Side-chain edits in a minibinder for a MarR-type protein

The target, an HTH marR-type domain-containing protein: MESQGPDMEIVHLLRAVTVELGLHSARFAQRNGMHPTDVRALIALMDAARAGKELTAGRLGAALGLNSAGTTGLIDRLERAGMVRRVRGTRDRRLVVIEVTEEAVALGQSFFGPLIERTVDLFQGYDAAERAAIRGFLTGVRDAAAAGEPS

The starting design, a 69-residue minibinder: DPFDFEEIFEAAAAENPALRRNRRFYRRVADRLLEEAEEAGPSPEARRRARARAKRRLLFLLYGGFFPV

The two are predicted to dock like this:
Amino acid sequence: MESQGPDMEIVHLLRAVTVELGLHSARFAQRNGMHPTDVRALIALMDAARAGKELTAGRLGAALGLNSAGTTGLIDRLERAGMVRRVRGTRDRRLVVIEVTEEAVALGQSFFGPLIERTVDLFQGYDAAERAAIRGFLTGVRDAAAAGEPS
Amino acid sequence: DPFDFEEIFEAAAAENPALRRNRRFYRRVADRLLEEAEEAGPSPEARRRARARAKRRLLFLLYGGFFPV
């Protein structure tokens, strides 16, 4: 079955892209004196913000696979660095939630922004049908990856 | 000045209404990005480019999140 070569090349490219994006995130952490888990925490908080959610320390720790002590240490470290703050929840003002600071967002966008800009610029070479095909493929991969483990 | 937060945010929120729950946060971020763009140097051209970048970064944040991965 020789016809798998071009299809497998695309699958290998997808893996290579995830490796390169992960390395880019690791450089951000290194440049700012952050642990890899610190960067994952910021990502989780920003993903929650885009989904309209707010995370308590406990929910953040659960998302990162940390115990209570590890979570507290991470939040304290990020707060000292000016990357997060503890605030009262806007949906439930009885809760204390963790929020990324404007400064941290700007810092991340300054570092990752050029990569994102170059990636978006690639679409200048694609028409609507081609963009729809790319979106369909990436959506399918995302959905396959998210389908979870068999029981 | 083509950087209009209300226009950009409402277009994104039409696609993802959940964003509206955190509108004030995104407003603060947009203000910070614009503030940094105004500090880009003495040249009007340099500031214009920086504002365009700030707009694109807000768009990336609203549609793609904080980091690319």
């Amino acid at each position: 079955m020789e016809s798998q070569g071009p299809d497998m090349e695309i699958v290998h490219l997808l893996r290579a892209v995830t490796v390169e994006l992960g390395l880019h995130s690791a450089r951000f952490a290194q440049r700012n004196g952050m642990h890899p888990t610190d960067v994952r925490a910021l990502i989780a908080l920003m993903d929650a913000a885009r989904a309209g959610k707010e995370l308590t320390a406990g929910r953040l720790g659960a998302a990162l696979g940390l115990n209570s002590a590890g979570t507290t240490g991470l939040i304290d470290r990020l707060e000292r660095a000016g990357m997060v703050r503890r605030v009262r929840g806007t949906r439930d003002r009885r809760l204390v939630v963790i929020e990324v600071t404007e400064e941290a967002v700007a810092l991340g966008q300054s570092f990752f922004g050029p990569l994102i800009e170059r990636t978006v610029d690639l679409f200048q070479g694609y028409d609507a049908a081609e963009r729809a095909a790319i979106r369909g493929f990436l959506t399918g991969v995302r959905d396959a990856a998210a389908a979870g483990e068999p029981s | 000045d083509p950087f209009d937060f209300e226009e950009i945010f409402e277009a994104a929120a039409a696609e993802n209404p959940a964003l509206r729950r955190n509108r004030r946060f995104y407003r603060r971020v947009a203000d910070r990005l614009l503030e940094e763009a105004e500090e880009a140097g003495p040249s009007p051209e340099a500031r214009r480019r920086a504002r365009a970048r700030a707009k694109r970064r807000l768009l990336f944040l609203l549609y793609g999140g904080f980091f690319p991965v």

The site was mostly helical. The binder's second helix lay against target residues Ala49 to Gly52 and the acidic Glu99, Glu102 and Glu103. Its third helix passed target Gln109, Ile116 and Glu117, and its C-terminal loop reached a hydrophobic surface that included target Leu42, Met46 and Phe112. None of these binders was made or assayed, so all structures and outcomes are computed predictions.

Changing binder phenylalanine 66 to proline gave a variant that scored below the starting design. From the C-terminal loop, Phe66 had rested against target Leu42, Met46, Ala104, Val105 and Gly108, with a backbone hydrogen bond to Gln109. Proline kept no lasting contact, probably because its small, rigid ring could not cover that nonpolar patch. The edit was dropped.

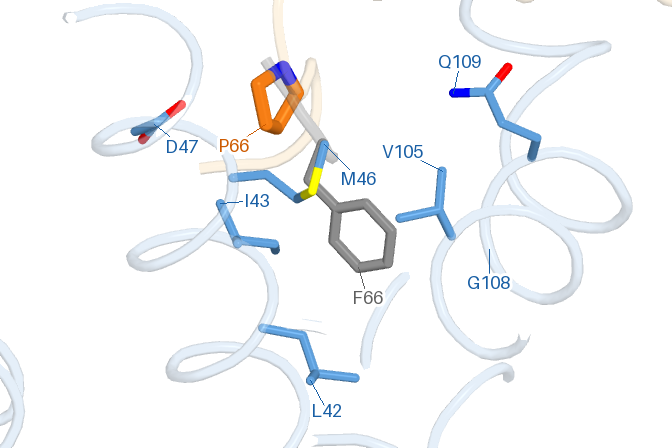
Binder phenylalanine 66 (gray) to proline (orange), with target residues in blue, including Leu42, Met46 and Val105. The close-ups each come from a single predicted structure, whose polar contacts are dashed; only those that persist from model to model count as bonds in the text.

Leucine 59 to arginine, in the binder's third helix, scored above the starting design and became the best design so far. Neither side chain held a contact with the target. Elsewhere, binder Asn22 gained packing against target Gly52, and binder Pro68 against target Leu21, but nothing at the edited position explained the gain.

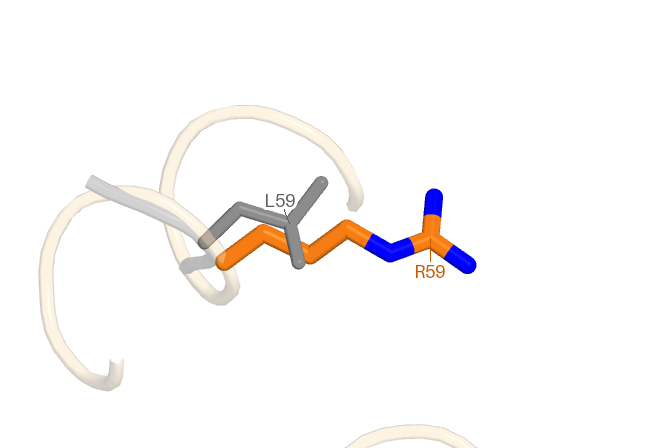
Binder leucine 59 to arginine, with no target residue near enough to draw.

Together, tyrosine 26 to phenylalanine and valine 29 to isoleucine scored above the best design so far, and both were carried forward. In the second helix, binder residue 26 stayed against target Ala49 and traded a hydrogen bond to the backbone of target Arg50 for packing against that residue. Isoleucine kept valine's target partners, Glu102 and Val105. Binder Phe25 reached target Val100 and the backbone of binder Leu61 bonded to target Arg50, while binder Leu33 and Phe67 left target Ala106 and Ile43, respectively. A closer nonpolar fit may have helped, but neither edit was isolated.

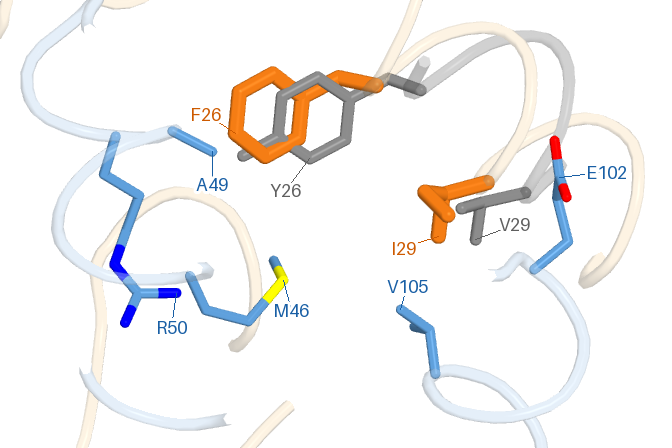
Binder tyrosine 26 to phenylalanine and valine 29 to isoleucine, near target Ala49, Arg50, Glu102 and Val105.

With alanine 18 to tryptophan, the variant scored far below the best design so far and was discarded. Binder Ala18, early in the second helix, had touched target Ala51. The variant could not be placed reliably on the target, which suggested that there was no room for a bulky indole where a methyl group had fitted.

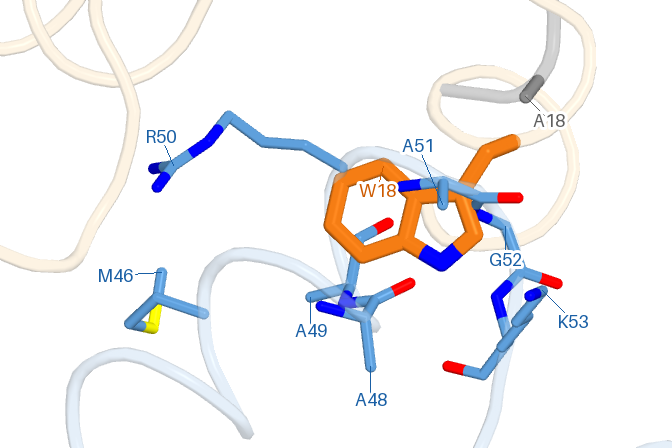
Binder alanine 18 to tryptophan, overlaid on the earlier pose, near target Arg50, Ala51 and Gly52.

Arginine 53 to lysine scored about level with the best design so far and was not kept. In the third helix, binder Arg53 had leaned on target Glu117. Lysine kept the charge but not the contact, and binder Asn22 lost its hydrogen bond to target Arg91. Neither interaction appeared essential.

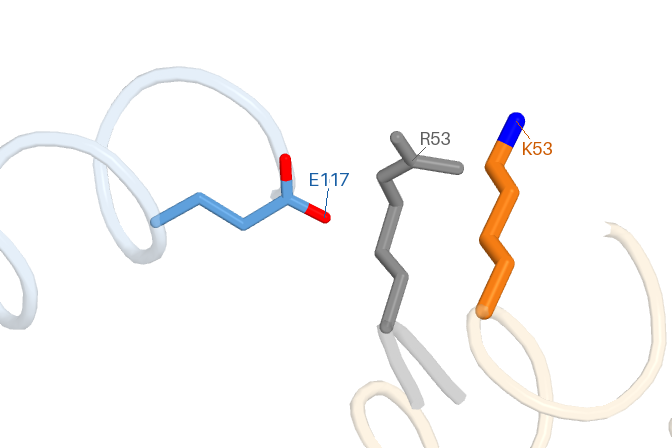
Binder arginine 53 to lysine, beside target Glu117.

A variant pairing asparagine 22 to histidine with arginine 28 to methionine scored far below the best design so far, and both second-helix edits were dropped. Binder Asn22 had hydrogen-bonded to target Arg91 and the backbone of target Ala49 and Lys53, while binder Arg28 had formed salt bridges with target Glu99 and Glu102. No dependable binding arrangement emerged afterwards. Losing the amide, the positive charge or both could have been responsible.

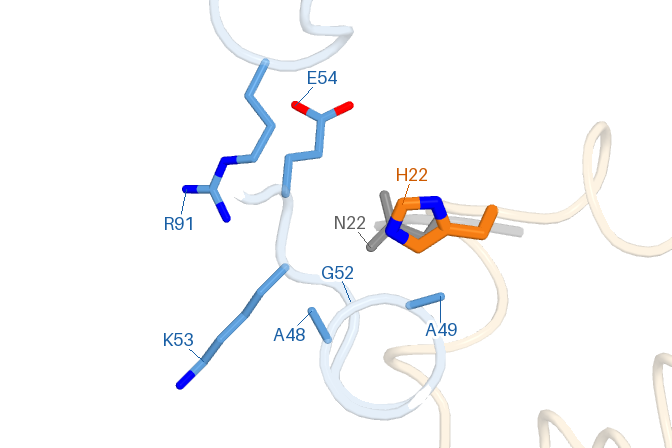
Binder asparagine 22 to histidine, near target Ala49, Gly52, Lys53 and Arg91.

Arginine 21 to alanine with arginine 28 to proline scored below the best design so far, so both arginines stayed. Binder Ala21 still touched target Gly52 but no longer hydrogen-bonded to its backbone, and the bond from binder Asn22 to target Arg91 also went. Binder Pro28 touched target Glu102 without any salt bridge. Lost charge pairing and proline's strain on a helix were both plausible costs.

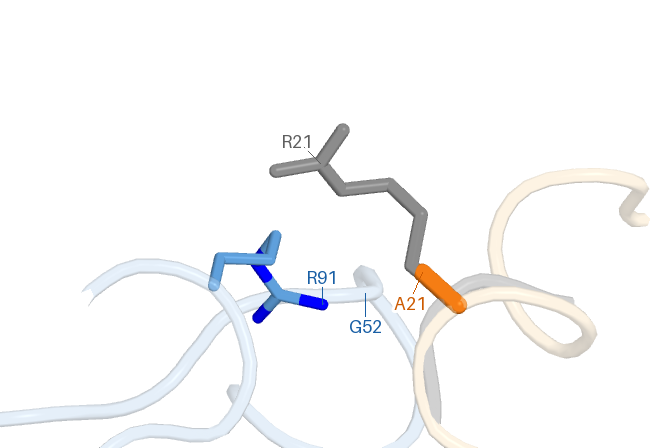
Binder arginine 21 to alanine, with target Gly52 and Arg91.

When asparagine 22 to histidine accompanied phenylalanine 67 to isoleucine, the variant scored far below the best design so far and was set aside. Histidine lay against target Ala49, Gly52 and Glu54, but of asparagine's hydrogen bonds it kept only that to the Lys53 backbone. Binder Arg21 also lost its bonds to target Gly52 and Arg91. In the loop, binder Phe67 had covered target Leu21, Phe112 and Leu115, whereas the smaller isoleucine reached only Phe112. Either region could have accounted for the decline.

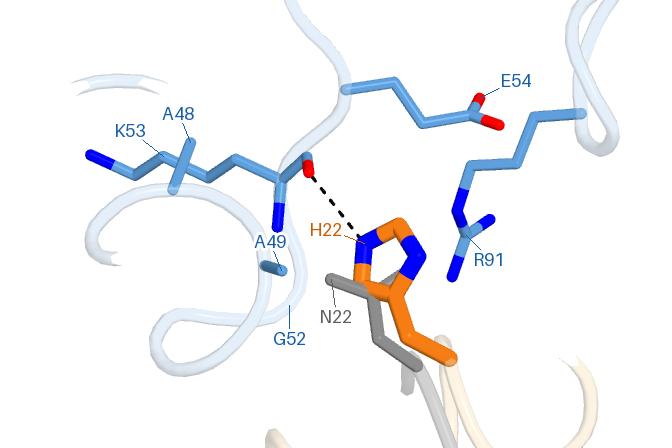
Binder asparagine 22 to histidine, among target Ala49, Gly52, Lys53, Glu54 and Arg91.

Proline 44 to glutamate scored about the same as the best design so far, and proline remained. This third-helix position made no persistent contact with the target before or after, consistent with the lack of effect.

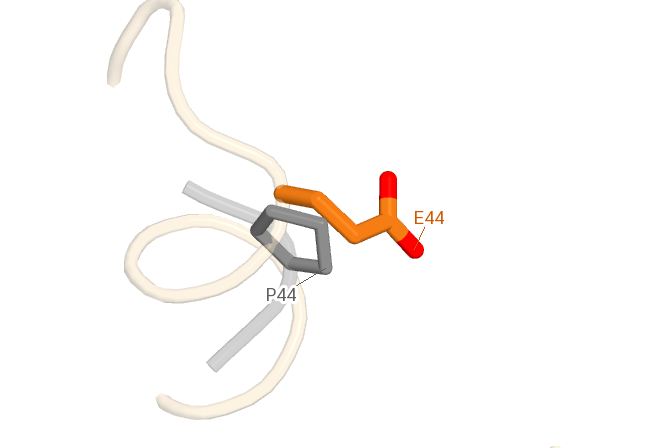
Binder proline 44 to glutamate, with no target residue within drawing range.

The combination of asparagine 22 to aspartate and proline 68 to phenylalanine scored far below the best design so far and was rejected. Aspartate only grazed target Ala48, Ala49, Gly52 and Lys53, perhaps because its charged side chain cannot donate hydrogen bonds as an amide does. Binder Pro68 had nestled against target Ile43 and Phe112, but the larger phenylalanine merely brushed these and Ser25. The two effects could not be separated.

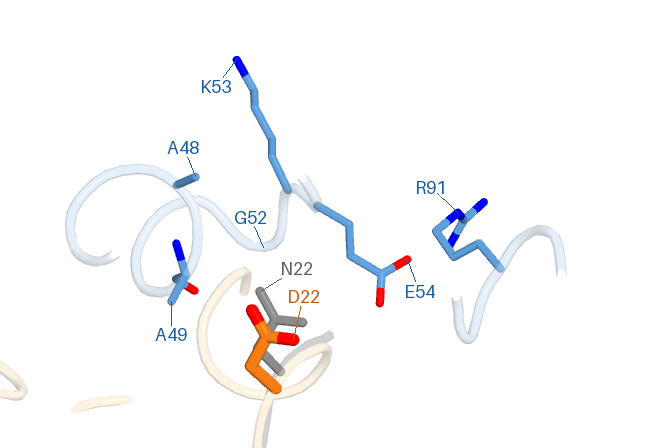
Binder asparagine 22 to aspartate, near target Ala48, Ala49, Gly52 and Lys53.

Phenylalanine 60 to tyrosine scored on a par with the best design so far and was not adopted. From the third helix, either ring lay against target Ile116, Glu117 and Val120, so the added hydroxyl seemed to be tolerated without contributing.

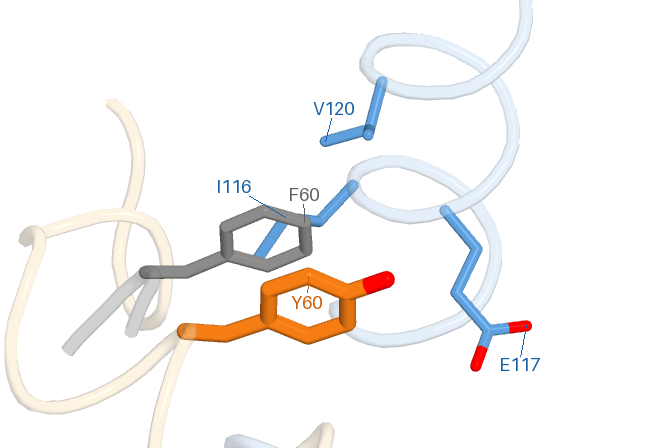
Binder phenylalanine 60 to tyrosine, with target Ile116, Glu117 and Val120.

After leucine 19 to methionine, the variant scored roughly even with the best design so far, and leucine stayed. Both second-helix side chains contacted target Arg50, apparently supplying equivalent nonpolar surface.

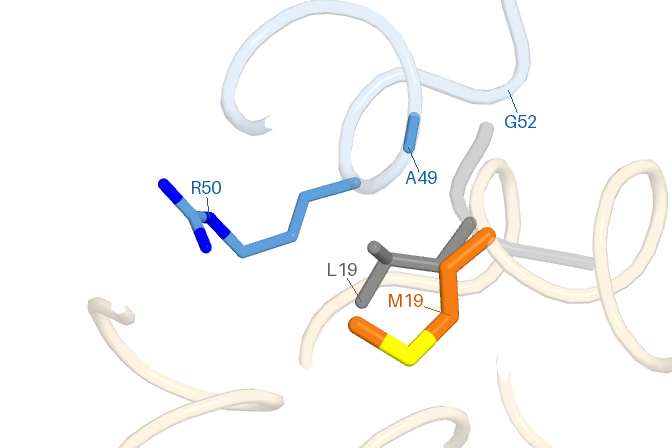
Binder leucine 19 to methionine, near target Ala49, Arg50 and Gly52.

Arginine 28 to tryptophan scored far below the best design so far and was discarded. Arginine had paired with target Glu99 and Glu102, despite the like charge of target Arg85 nearby. With tryptophan, the binder's placement became uncertain. This single edit pointed to a need for positive charge here, in keeping with the methionine and proline variants, although tryptophan's bulk may also have mattered.

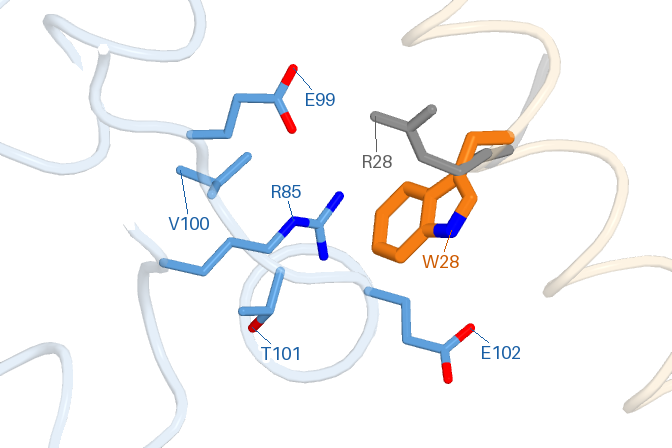
Binder arginine 28 to tryptophan, near target Arg85, Glu99 and Glu102.

Phenylalanine 26 to tyrosine plus valine 69 to leucine scored below the best design so far, and neither was kept. Tyrosine again hydrogen-bonded to the backbone of target Arg50 instead of packing against it, and the backbone bond from binder Leu61 to that arginine disappeared. At the binder's C terminus, where valine had no stable partner, Leu69 reached target Leu21, and binder Phe67 gained target Leu42. The added packing may have failed to offset the changes around target Arg50.

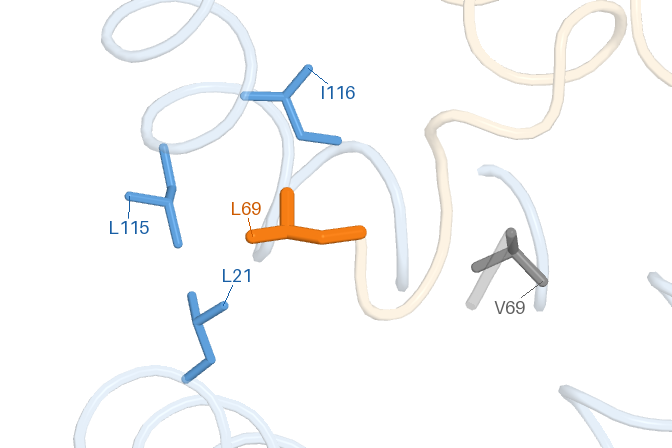
Binder valine 69 to leucine, with the old binder overlaid on the new pose, near target Leu21, Leu115 and Ile116.

Leucine 61 to phenylalanine scored much like the best design so far and was not retained. Either third-helix residue touched target Met46 and Val105 and bonded through its backbone to target Arg50. The larger ring found no new partner, and binder Phe25 lost contact with target Met46.

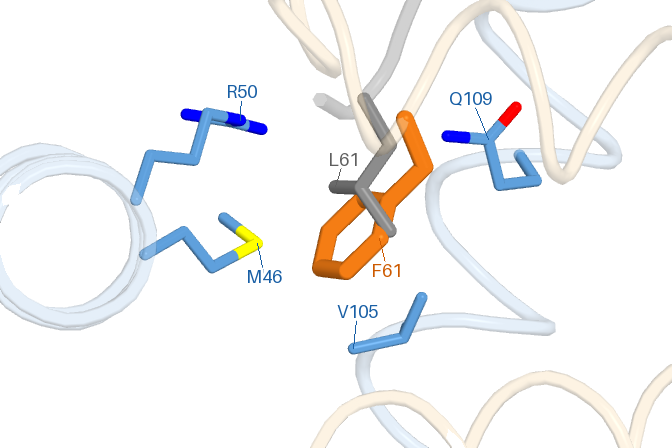
Binder leucine 61 to phenylalanine, with target Met46, Arg50, Val105 and Gln109.

Phenylalanine 25 to tyrosine with arginine 57 to tyrosine scored above the best design so far, and both edits were carried forward. In the second helix, binder Tyr25 stayed against target Met46, Ala49 and Glu99 and now hydrogen-bonded to the Val100 backbone, presumably through its hydroxyl. In the third, binder residue 57 gave up a salt bridge with target Glu117 and lay against Gly108 as well as Gln109. Binder Leu33 gained target Val105, Ala106 and Gln109, while binder Ile29 left target Glu102. The new bond, the broader packing or both may have helped.

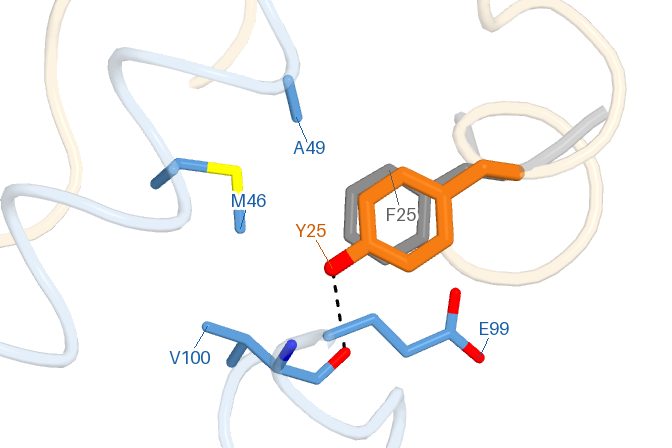
Binder phenylalanine 25 to tyrosine, with target Met46, Ala49, Glu99 and Val100.

A variant carrying phenylalanine 26 to tyrosine and arginine 32 to phenylalanine scored far below the best design so far and was dropped. Binder Phe26 had rested on target Ala49 and Arg50, while binder Arg32, further along the second helix, had touched target Glu102 and formed a salt bridge with Glu103. The variant had no trustworthy pose. A nonpolar ring facing acidic residues was a plausible cause, but the tyrosine could have contributed.

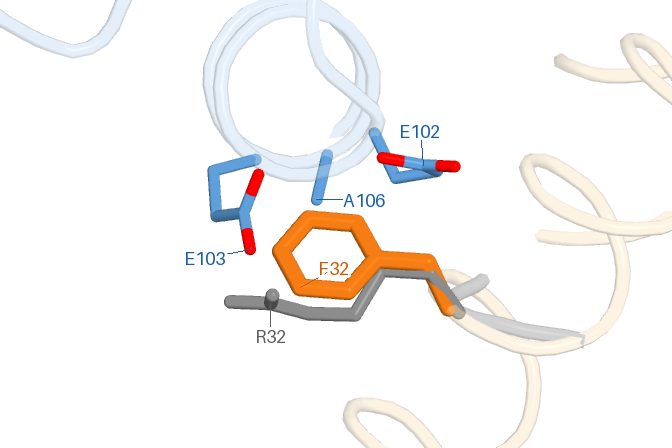
Binder arginine 32 to phenylalanine, overlaid on the earlier pose, near target Glu102, Glu103 and Ala106.

Phenylalanine 66 to tyrosine scored far below the best design so far and was rejected. Phenylalanine had sat against target Leu42, Met46 and Val105. The binder now took a different pose, in which tyrosine only skimmed target Thr18. The hydrophobic patch probably could not accommodate a polar hydroxyl.

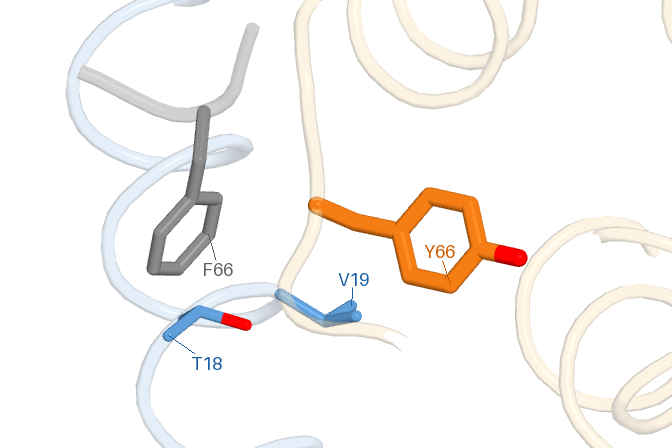
Binder phenylalanine 66 to tyrosine, with the old binder overlaid on the new pose, near target Thr18 and Val19.

With phenylalanine 66 to isoleucine, the variant scored below the best design so far, and phenylalanine stayed. Isoleucine touched target Ile43 and Met46 but missed Leu42 and Val105. Binder Tyr57 picked up target Val105, while binder Phe67 and Val69 lost their contacts with target Ser25. Hydrophobicity alone seemed insufficient without the ring's reach and shape.

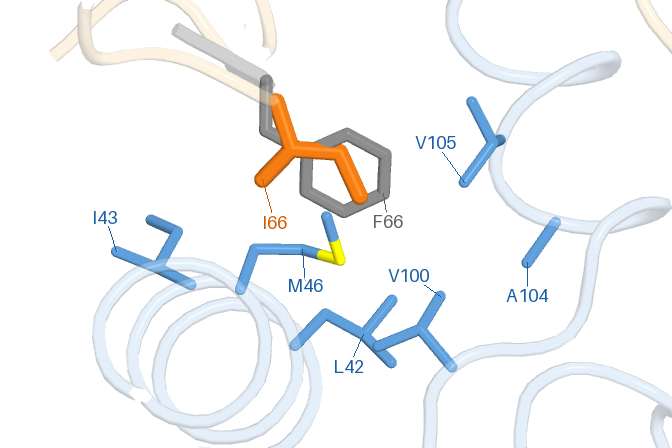
Binder phenylalanine 66 to isoleucine, near target Leu42, Ile43, Met46 and Val105.

The best design overall scored far above the start and had a confidently predicted interface. It carried phenylalanine 25 to tyrosine, tyrosine 26 to phenylalanine, valine 29 to isoleucine, arginine 57 to tyrosine and leucine 59 to arginine.

Its sequence was: DPFDFEEIFEAAAAENPALRRNRRYFRRIADRLLEEAEEAGPSPEARRRARARAKRYLRFLLYGGFFPV

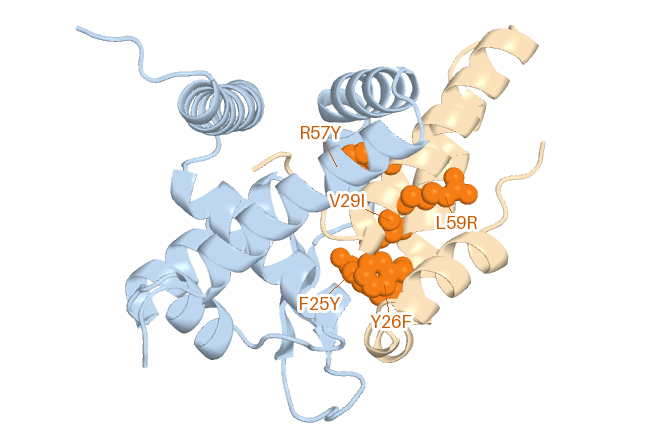
The whole final complex, with the target pale blue, the binder pale orange and side chains that differ from the start as orange spheres.

The predictions favored a binder that matched each part of the site chemically. The hydrophobic patch at target Leu42, Met46 and Val105 preferred phenylalanine at binder position 66 over proline, isoleucine or tyrosine. The acidic patch at target Glu99, Glu102 and Glu103 favored arginine at binder position 28, and the spot beside target Ala51 favored a small alanine at position 18. Paired edits gave less certain support to binder Arg32 for charge pairing, Asn22 for hydrogen bonds to the target backbone, and Phe67 for nonpolar packing.

Predicted gains came with binder Phe26 alongside Ile29, with Tyr25 alongside Tyr57, and, for unclear reasons, with Arg59. Conservative edits at binder positions 19, 53, 60 and 61 changed little. The predictions argued against bulk at position 18, replacing the amide at 22, removing the positive charges facing the acidic patch, and shrinking the ring at 66 or making it polar.